Researcher: How can a small protein hold on to a surface where charged side chains lie among exposed hydrophobic ones? Burying the greasy groups is favorable, but stripping water from a charge is costly unless it finds a partner. That is the problem at this site on a bacterial DEAD/DEAH box helicase.

The target sequence is: MKFNPHEYQKYAIGYIKTHPVAAILLGCGLGKTSIALTAIDDMLHDSFEVRKVLIVAPIRVAKVSWPDEIQKWDHLSDLKYAVAVGTQEERIAALQADADIYIINRENLSWLIDESGLPFDFDMCVLDELSSFKNWQSKRFKSFMKVRPRLKRVIGLTGTPSSNGLMDLFAEFRCLDMGERLGRFIGQYRNSYFKPDRRNGNIVYSYKLLPGAEEEIYRKISDITISMKSTDLLQMPELVNSEYTVTLDEEEKEKYESLKKDLILPLTEGGEITAANAAALSGKLVQMANGAVYSDDGEVIS

The starting minibinder, 69 residues long, is: SRLFDLLMAASKFLKKYGVKIKDFTLEDVRKIAKEYGLDKEGVERFEELMKKQGAASFLTKQIIRFLRR

Co-folded model of the target and the binder:
């Protein structure tokens, strides 16, 4: 299927590519998986910034949704993936396969890190359902924090980042930025933004948010976070495209002829590409030259 | 696109040095990667892919990727 991203999807793809640490807080059904996979494919195969990706997800999402999304889109056809769910033998076999993307269910993340004996040599991690990491005392969180310093890129995906309130964000963002924004210590986070609500002696059972704390928390995380509701994004206008006929200048003609003569023709004559693929490439290069259109105000319109 | 820039770098290299693509050495691959502007880790990844696949096969795969976009 051909991928035709909305403007908000294009923005989010670019955001992931330019932010090694990011929280993608988009509502349900807004294409978080296709956004992440498109950014990953670009970084794996176009810029070569990423070599090996771990996706951590709920088991049904790991087993079905991520594989289905990879298979759905034509532009993702070069992604090699392995699904590390099932028995220990099945998970080990998947993790040892030659792939770009390894998909594991969140319940087995601690096993991978603490028990498997396999190297943790991923350079990017996707935490699908970031709220799965909201408990700073959990084995899952503690295991992940052991390997977090080895990761160059971490993104979190969720539509529900704070279902139990803004206390949830402490552990979630600690997984992302190692405590840079909200701190490394839960006690300091609580003291900065909350007050005790219910207490029995020295034991506090609940906390309430201090006045103005919500705005301050969002301000602190804003430089690595995109957040939009589905209703807001669905109301965004589509990009208006204007087509103008332009005559190729001599420099652009020379670039096209050079690529045809020096790369396309030799590959075709050597049998490395088919005549059909050579013709398709030549046609696409002409389209790219004509797609760079200047408006009356001097802007390039794609 | 980044892919178009890679294809142009390869094309310029072939024209400048008169090298047939089937005769690319690993050193030729490194020169293309640097002209494309990859960082140290990107050059290493590029070389690994070229070594594994062969230079002509790798560039053909990049052309096919470009066509699918």
């Amino acid at each position: 299927m051909k991928f035709n991203p909305h403007e908000y999807q294009k923005y989010a793809i670019g955001y992931i590519k330019t932010h090694p640490v990011a929280a993608i807080l988009l509502g349900c059904g807004l294409g978080k998986t296709s956004i992440a996979l498109t950014a990953i494919d670009d970084m794996l195969h176009d810029s070569f910034e990423v070599r090996k990706v771990l996706i951590v997800a709920p088991i049904r999402v790991a087993k079905v949704s991520w594989p289905d999304e990879i298979q759905k889109w034509d532009h993702l056809s070069d992604l090699k993936y392995a699904v590390a769910v099932g028995t220990q033998e099945e998970r080990i076999a998947a993790l040892q396969a030659d792939a770009d993307i390894y998909i594991i269910n969140r319940e087995n993340l601690s096993w991978l890190i603490d028990e498997s004996g396999l190297p943790f040599d991923f350079d990017m991690c996707v935490l699908d359902e970031l709220s799965s990491f909201k408990n700073w005392q959990s084995k899952r969180f503690k295991s992940f924090m052991k390997v977090r310093p080895r990761l160059k890129r971490v993104i979190g995906l969720t539509g529900t980042p704070s279902s139990n309130g803004l206390m949830d964000l402490f552990a979630e963002f600690r997984c992302l930025d190692m405590g840079e924004r909200l701190g490394r210590f839960i006690g300091q986070y609580r003291n900065s933004y909350f007050k005790p609500d219910r207490r029995n002696g020295n034991i506090v059972y609940s906390y309430k948010l201090l006045p103005g704390a919500e705005e301050e928390i969002y301000r602190k995380i804003s430089d690595i976070t995109i957040s939009m509701k589905s209703t807001d994004l669905l109301q965004m206008p589509e990009l208006v495209n204007s087509e103008y006929t332009v005559t190729l200048d001599e420099e652009e003609k020379e670039k096209y002829e050079s690529l045809k003569k020096d790369l396309i023709l030799p590959l075709t004559e050597g049998g490395e590409i088919t005549a059909a693929n050579a013709a398709a490439l030549s046609g696409k290069l002409v389209q790219m030259a004509n797609g760079a259109v200047y408006s009356d105000d001097g802007e390039v319109i794609s | 696109s980044r892919l178009f820039d890679l294809l142009m770098a390869a094309s310029k290299f072939l024209k400048k040095y008169g090298v047939k693509i089937k005769d690319f050495t690993l050193e030729d691959v490194r020169k293309i990667a640097k002209e494309y502007g990859l960082d140290k880790e990107g050059v290493e990844r590029f070389e690994e892919l070229m070594k594994k696949q062969g230079a002509a096969s790798f560039l053909t795969k990049q052309i096919i990727r470009f066509l699918r976009r």

Modeller: Nothing here is measured; all structures and effects on binding are computed predictions. The starting design has no reliably predicted placement on the target. It serves as the reference, and any candidate that does better replaces it and passes on its mutations.

Researcher: What's the likely effect of E41K with K61R in the binder?

Modeller: Likely no real change in binding. E41K reverses a charge in helix 3, while K61R keeps a positive one in helix 4. Neither design settles into a dependable pose, so there are no contacts to compare. The reference stays.

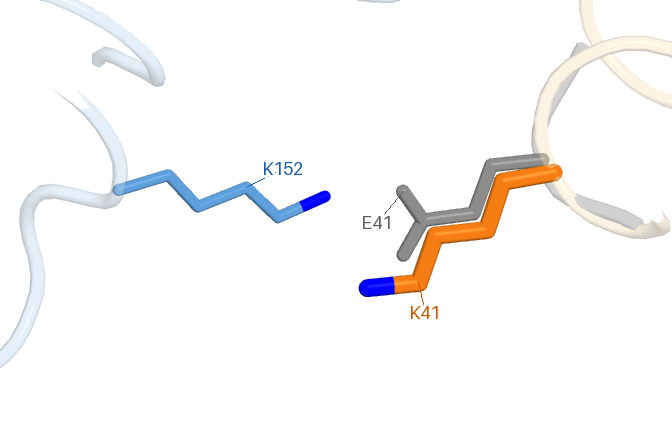
E41K is shown with target K152, with the old side chain gray, the new one orange and target residues blue, as in all the close-ups. Dashes in these pictures mark polar contacts in a single prediction; a bond that most other predictions lack is treated as absent in the text.

Researcher: True or false: a candidate with R45K and T60S would outperform the reference.

Modeller: False, the two are predicted to tie. Both mutations are conservative, preserving a positive charge in helix 3 and a hydroxyl in helix 4. The binder's placement remains uncertain, and neither is kept.

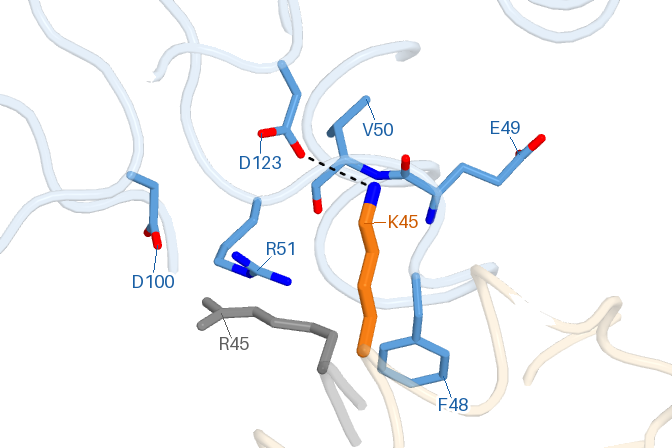
R45K is shown with target F48, E49, V50 and R51.

Researcher: Describe the expected binding consequence of R30K, I63V and I64L together.

Modeller: Improvement. The binder now has a credible pose. In helix 4, V63 sits against target L263, L267 and L281, and L64 meets target N277. K30, in helix 2, makes no lasting contact. The reshaped aliphatic side chains may fit this leucine-rich patch better, but no single mutation can be credited. All three pass into the new reference.

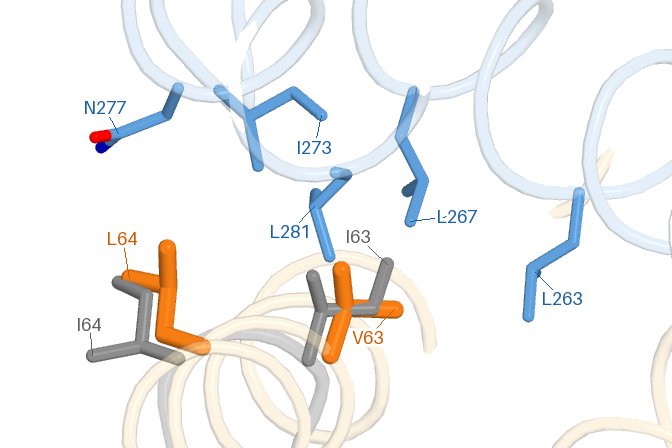
I63V and I64L are shown with target L263, L267, I273, N277 and L281.

Researcher: Choose one label for L7E: beneficial, detrimental, or neutral.

Modeller: Detrimental, and the predicted loss is large. Binder L7, in helix 1, nestles against target L259 and L263, whereas the glutamate candidate has no well-defined pose. A carboxylate among leucines would presumably give up water with nothing to compensate its charge. L7 stays.

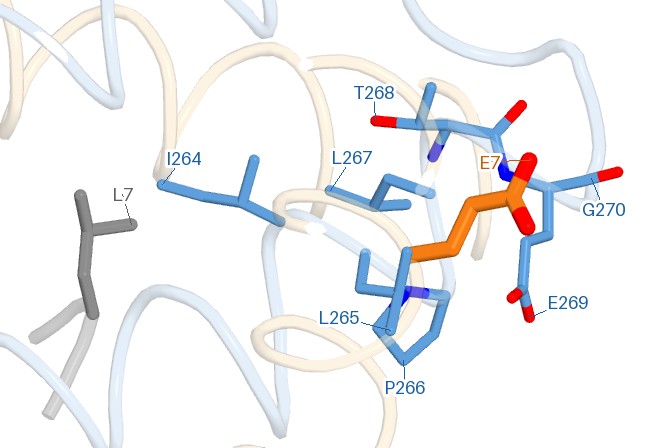
L7E is laid onto the reference's pose, with target residues I264 through G270.

Researcher: Is the interaction likely to be reinforced by L3M, L59F and F66A?

Modeller: No, likely undermined. In the reference, L3 in helix 1 only grazes target D46, and L59 in helix 4 grazes target L267. Binder F66, also in helix 4, lies against target K284, L285 and M288, with a backbone hydrogen bond to K284. The candidate cannot be placed reliably and is dropped. Losing the aromatic ring is a plausible cause, though the other mutations may contribute.

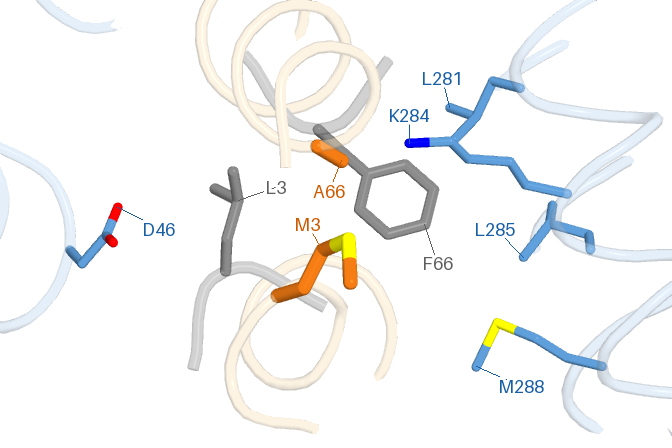
F66A and L3M are shown with target D46, L281, K284, L285 and M288.

Researcher: What's the likely effect of V63F?

Modeller: Likely a loss in binding. Valine fits among target L263, L267 and L281, and with phenylalanine the pose becomes uncertain. Both are hydrophobic, so I infer a problem of shape: the rigid ring may be too bulky for the space between those leucines. The reference keeps V63.

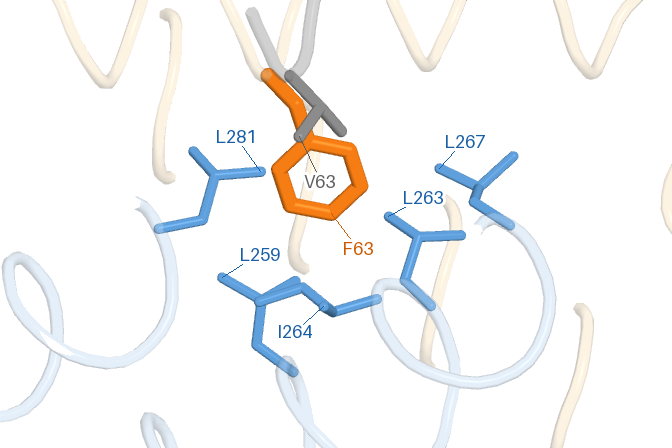
V63F is shown with target L259, L263, I264, L267 and L281.

Researcher: True or false: M8E, F58M and R65E together would outperform the reference.

Modeller: False, the candidate is predicted to underperform badly. M8 in helix 1 rests on target K255 and L259. In helix 4, F58 meets target F48, while R65 forms salt bridges with target D41, D46 and D78 and a hydrogen bond to H45. No clear pose survives the mutations. Glutamate facing that acidic cluster should be repelled, but its effect cannot be separated from the altered hydrophobic contacts. None is kept.

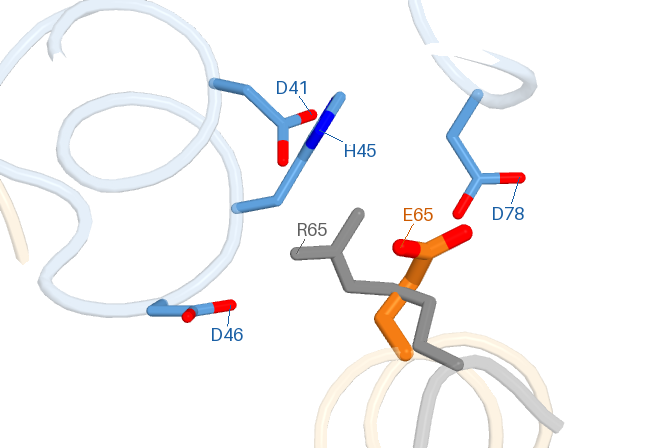
R65E is laid onto the reference's pose, with target D41, H45, D46 and D78.

Researcher: What is predicted for binding with I21L and R68K?

Modeller: Decline. The binder's loop residue I21 touches target L267, and R68 in helix 4 forms a salt bridge with target D78. The candidate loses its defined placement and is set aside. Leucine branches differently from isoleucine, and lysine lacks arginine's broad hydrogen-bonding group, so either seemingly mild mutation could spoil the local geometry.

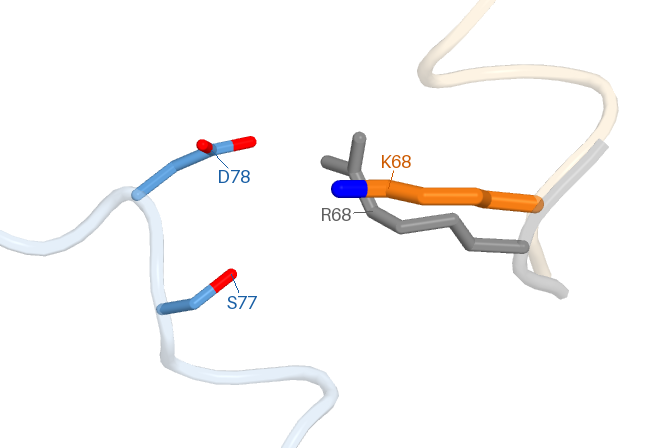
R68K is shown with target S77 and D78.

Researcher: Would you label L7Y beneficial, detrimental, or neutral?

Modeller: Detrimental, by prediction. Leucine's contact with target L259 and L263 gives way to an unresolved pose. Tyrosine is uncharged, so charge alone cannot explain this position's sensitivity. Taken with L7E, this suggests a preference for a nonpolar side chain of moderate size, and L7 is retained.

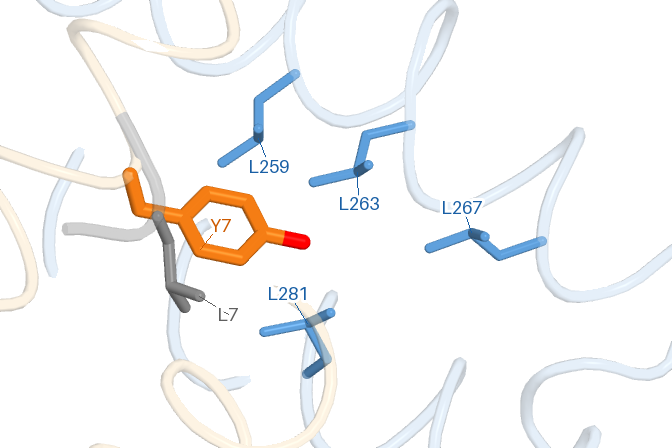
L7Y is shown with target L259, L263, L267 and L281.

Researcher: Is F58H likely to reinforce the interaction?

Modeller: No, it likely undermines it severely. Binder F58 lies against target F48, and with histidine there is no trustworthy pose. Histidine keeps a flat ring but is smaller and much more polar, so this contact seems to need hydrophobic surface. Here the mutation stands alone, which ties the loss to position 58. The phenylalanine stays.

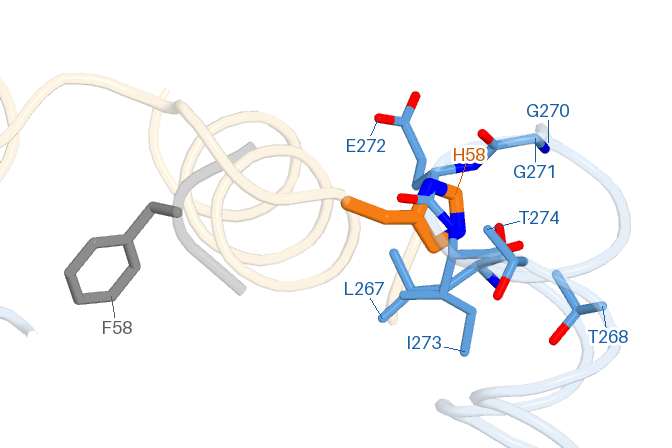
F58H is laid onto the reference's pose, with target L267, T268 and G270 through T274.

Researcher: What's the likely effect of K51E?

Modeller: Likely a large gain in binding. Neither lysine nor glutamate at this helix 3 position makes a persistent target contact, but the pose shifts. Binder S1 gains a hydrogen bond to target D46, and binder R2 gains hydrogen bonds to the backbones of target D46 and S47. Meanwhile, binder L7 and S11 leave target L259, and binder M8 leaves target K255.

The charge reversal may act through longer-range electrostatics or the binder's own fold; direct contacts don't explain it. This candidate becomes the reference.

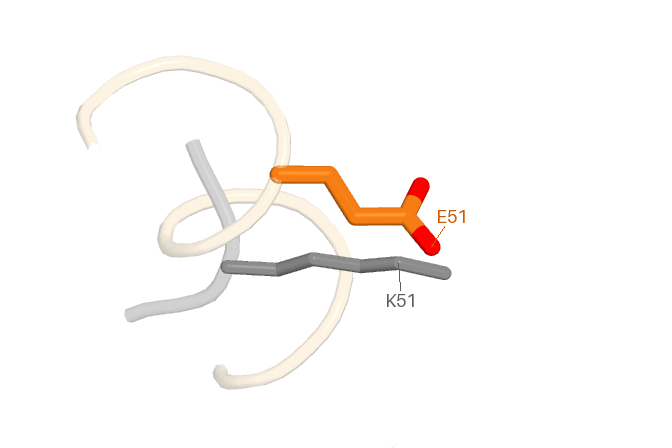
K51E is shown, with no target residue close enough to be drawn.

Researcher: True or false: R2K with F46Y would bind better than this reference.

Modeller: False, it is expected to do far worse. R2, in helix 1, makes those hydrogen bonds and also leans on target S47 and F48. Binder F46, in helix 3, meets the same F48. The candidate has no settled placement and is discarded. Lysine may not reproduce arginine's contacts, or tyrosine's hydroxyl may be costly to bury, and the pair leaves both explanations open.

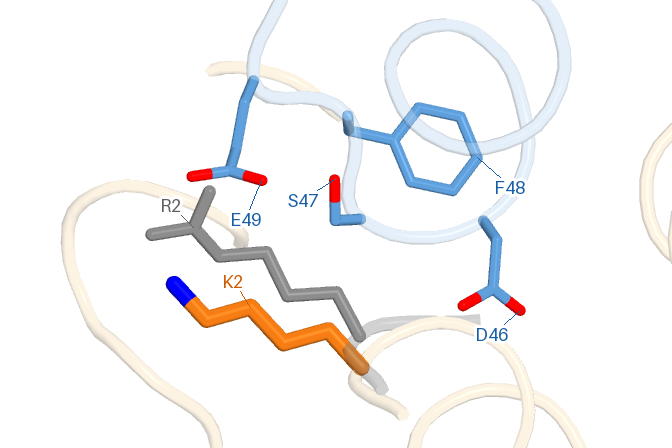
R2K is laid onto the reference's pose, with target D46, S47, F48 and E49.

Researcher: Give me a verdict on the modelled consequence of Q62M with R68L.

Modeller: Decline, and a steep one. Both sit in helix 4, where Q62 only brushes target H45 and F48, while R68 pairs with target D78 and touches L281. With the mutations, the pose is no longer clear. Leucine cannot form the salt bridge, and both candidates that replace R68 fare worse, which points to the arginine without isolating it. The reference is unchanged.

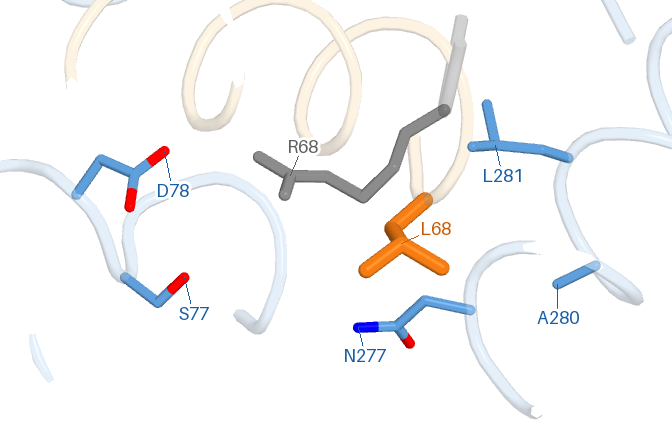
R68L is shown with target S77, D78, N277, A280 and L281.

Researcher: Choose a label for V29F with V63I: beneficial, detrimental, or neutral.

Modeller: Beneficial, in the prediction. Position 29, in helix 2, has no consistent target contact before or after. I63 touches target L263 and L267, just as valine does. Its extra carbon may fill the space better without phenylalanine's bulk, or F29 may help the binder's fold, but the contacts don't decide between them. Both mutations enter the reference, returning position 63 to its starting residue.

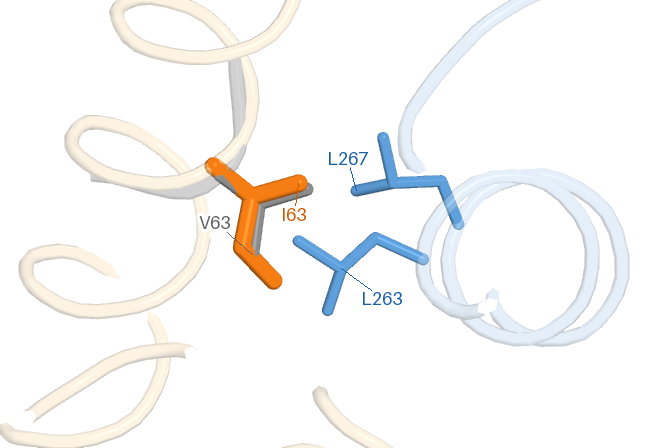
V63I is shown with target L263 and L267.

Researcher: Is the interaction likely to be reinforced by F4L, I21V and T60S?

Modeller: No, likely left as is. In helix 1, F4 covers target K255, Y256 and L259, while leucine reaches only Y256. V21 preserves the loop's contact with target P266 and L267. In helix 4, T60 rests against target E272, whereas serine just skims E272 and L267. Binder K22 gains a contact with target G270, perhaps offsetting the thinner packing. The reference stays.

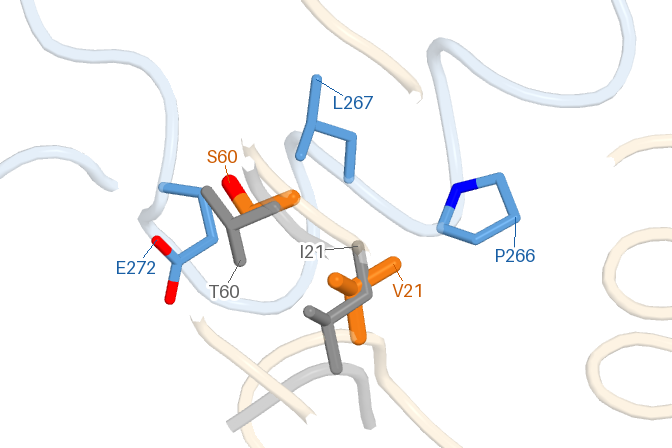
I21V and T60S are shown with target P266, L267 and E272.

Researcher: What's the likely effect of S1E with E48R?

Modeller: Likely a large loss in binding. At the binder's N-terminus, S1 hydrogen-bonds to target D46, while glutamate makes only glancing contact with D46 and S47. In helix 3, E48 forms a salt bridge with target R51, and arginine puts a like charge there instead. Each mutation trades a favorable pairing for probable repulsion, though their shares of the loss are unknown. Neither is kept.

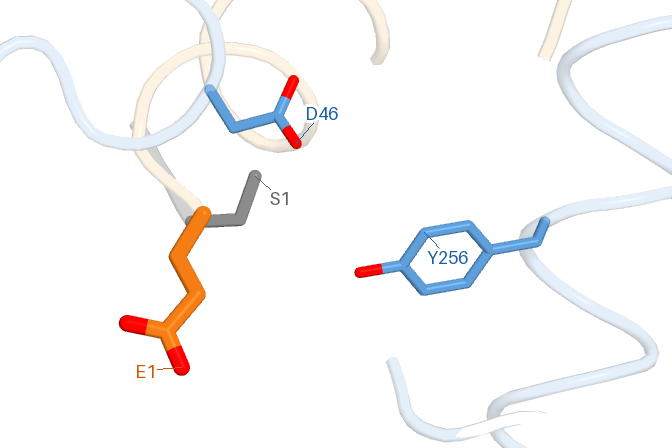
S1E is shown with target D46 and Y256.

Researcher: Which design comes out best overall?

Modeller: The reference established by V29F and V63I. It differs from the start by V29F, R30K, K51E and I64L, is predicted to bind far better, and has a confidently modelled interface.

Its sequence is: SRLFDLLMAASKFLKKYGVKIKDFTLEDFKKIAKEYGLDKEGVERFEELMEKQGAASFLTKQILRFLRR

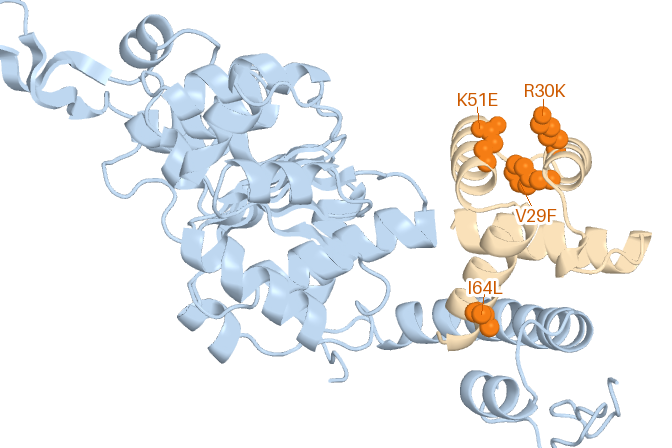
The whole final complex is shown with the target pale blue, the binder pale orange and the side chains that differ from the start as orange spheres.

Researcher: What does this target want from a binder?

Modeller: The predictions favor hydrophobic contact in two areas. Target F48 is met by binder F46, L49 and F58, with the clearest evidence for a nonpolar ring at 58. The target stretch from K255 to L267 takes medium-sized aliphatic side chains, leucine at binder position 7 and isoleucine or valine at 63, alongside binder M8 and F66. Smaller residues at binder positions 4, 21 and 60 are tolerated together.

Around that packing, they favor complementary polar groups. Binder R65 and R68 pair with target D78, binder R69 with target D46, binder E48 with target R51, and binder K52 with target D98. Binder S1 and R2 supply hydrogen bonds around target D46 and S47. Support for these comes from modelled contacts or combined mutations, whereas glutamate at binder position 51 is favored on its own, despite lacking a stable contact.

The predictions argue against glutamate or tyrosine at binder position 7, phenylalanine at 63 and histidine at 58. Less directly, they discourage removing the binder's F66 ring or its interface arginines, and placing like charges opposite the target's aspartates or R51.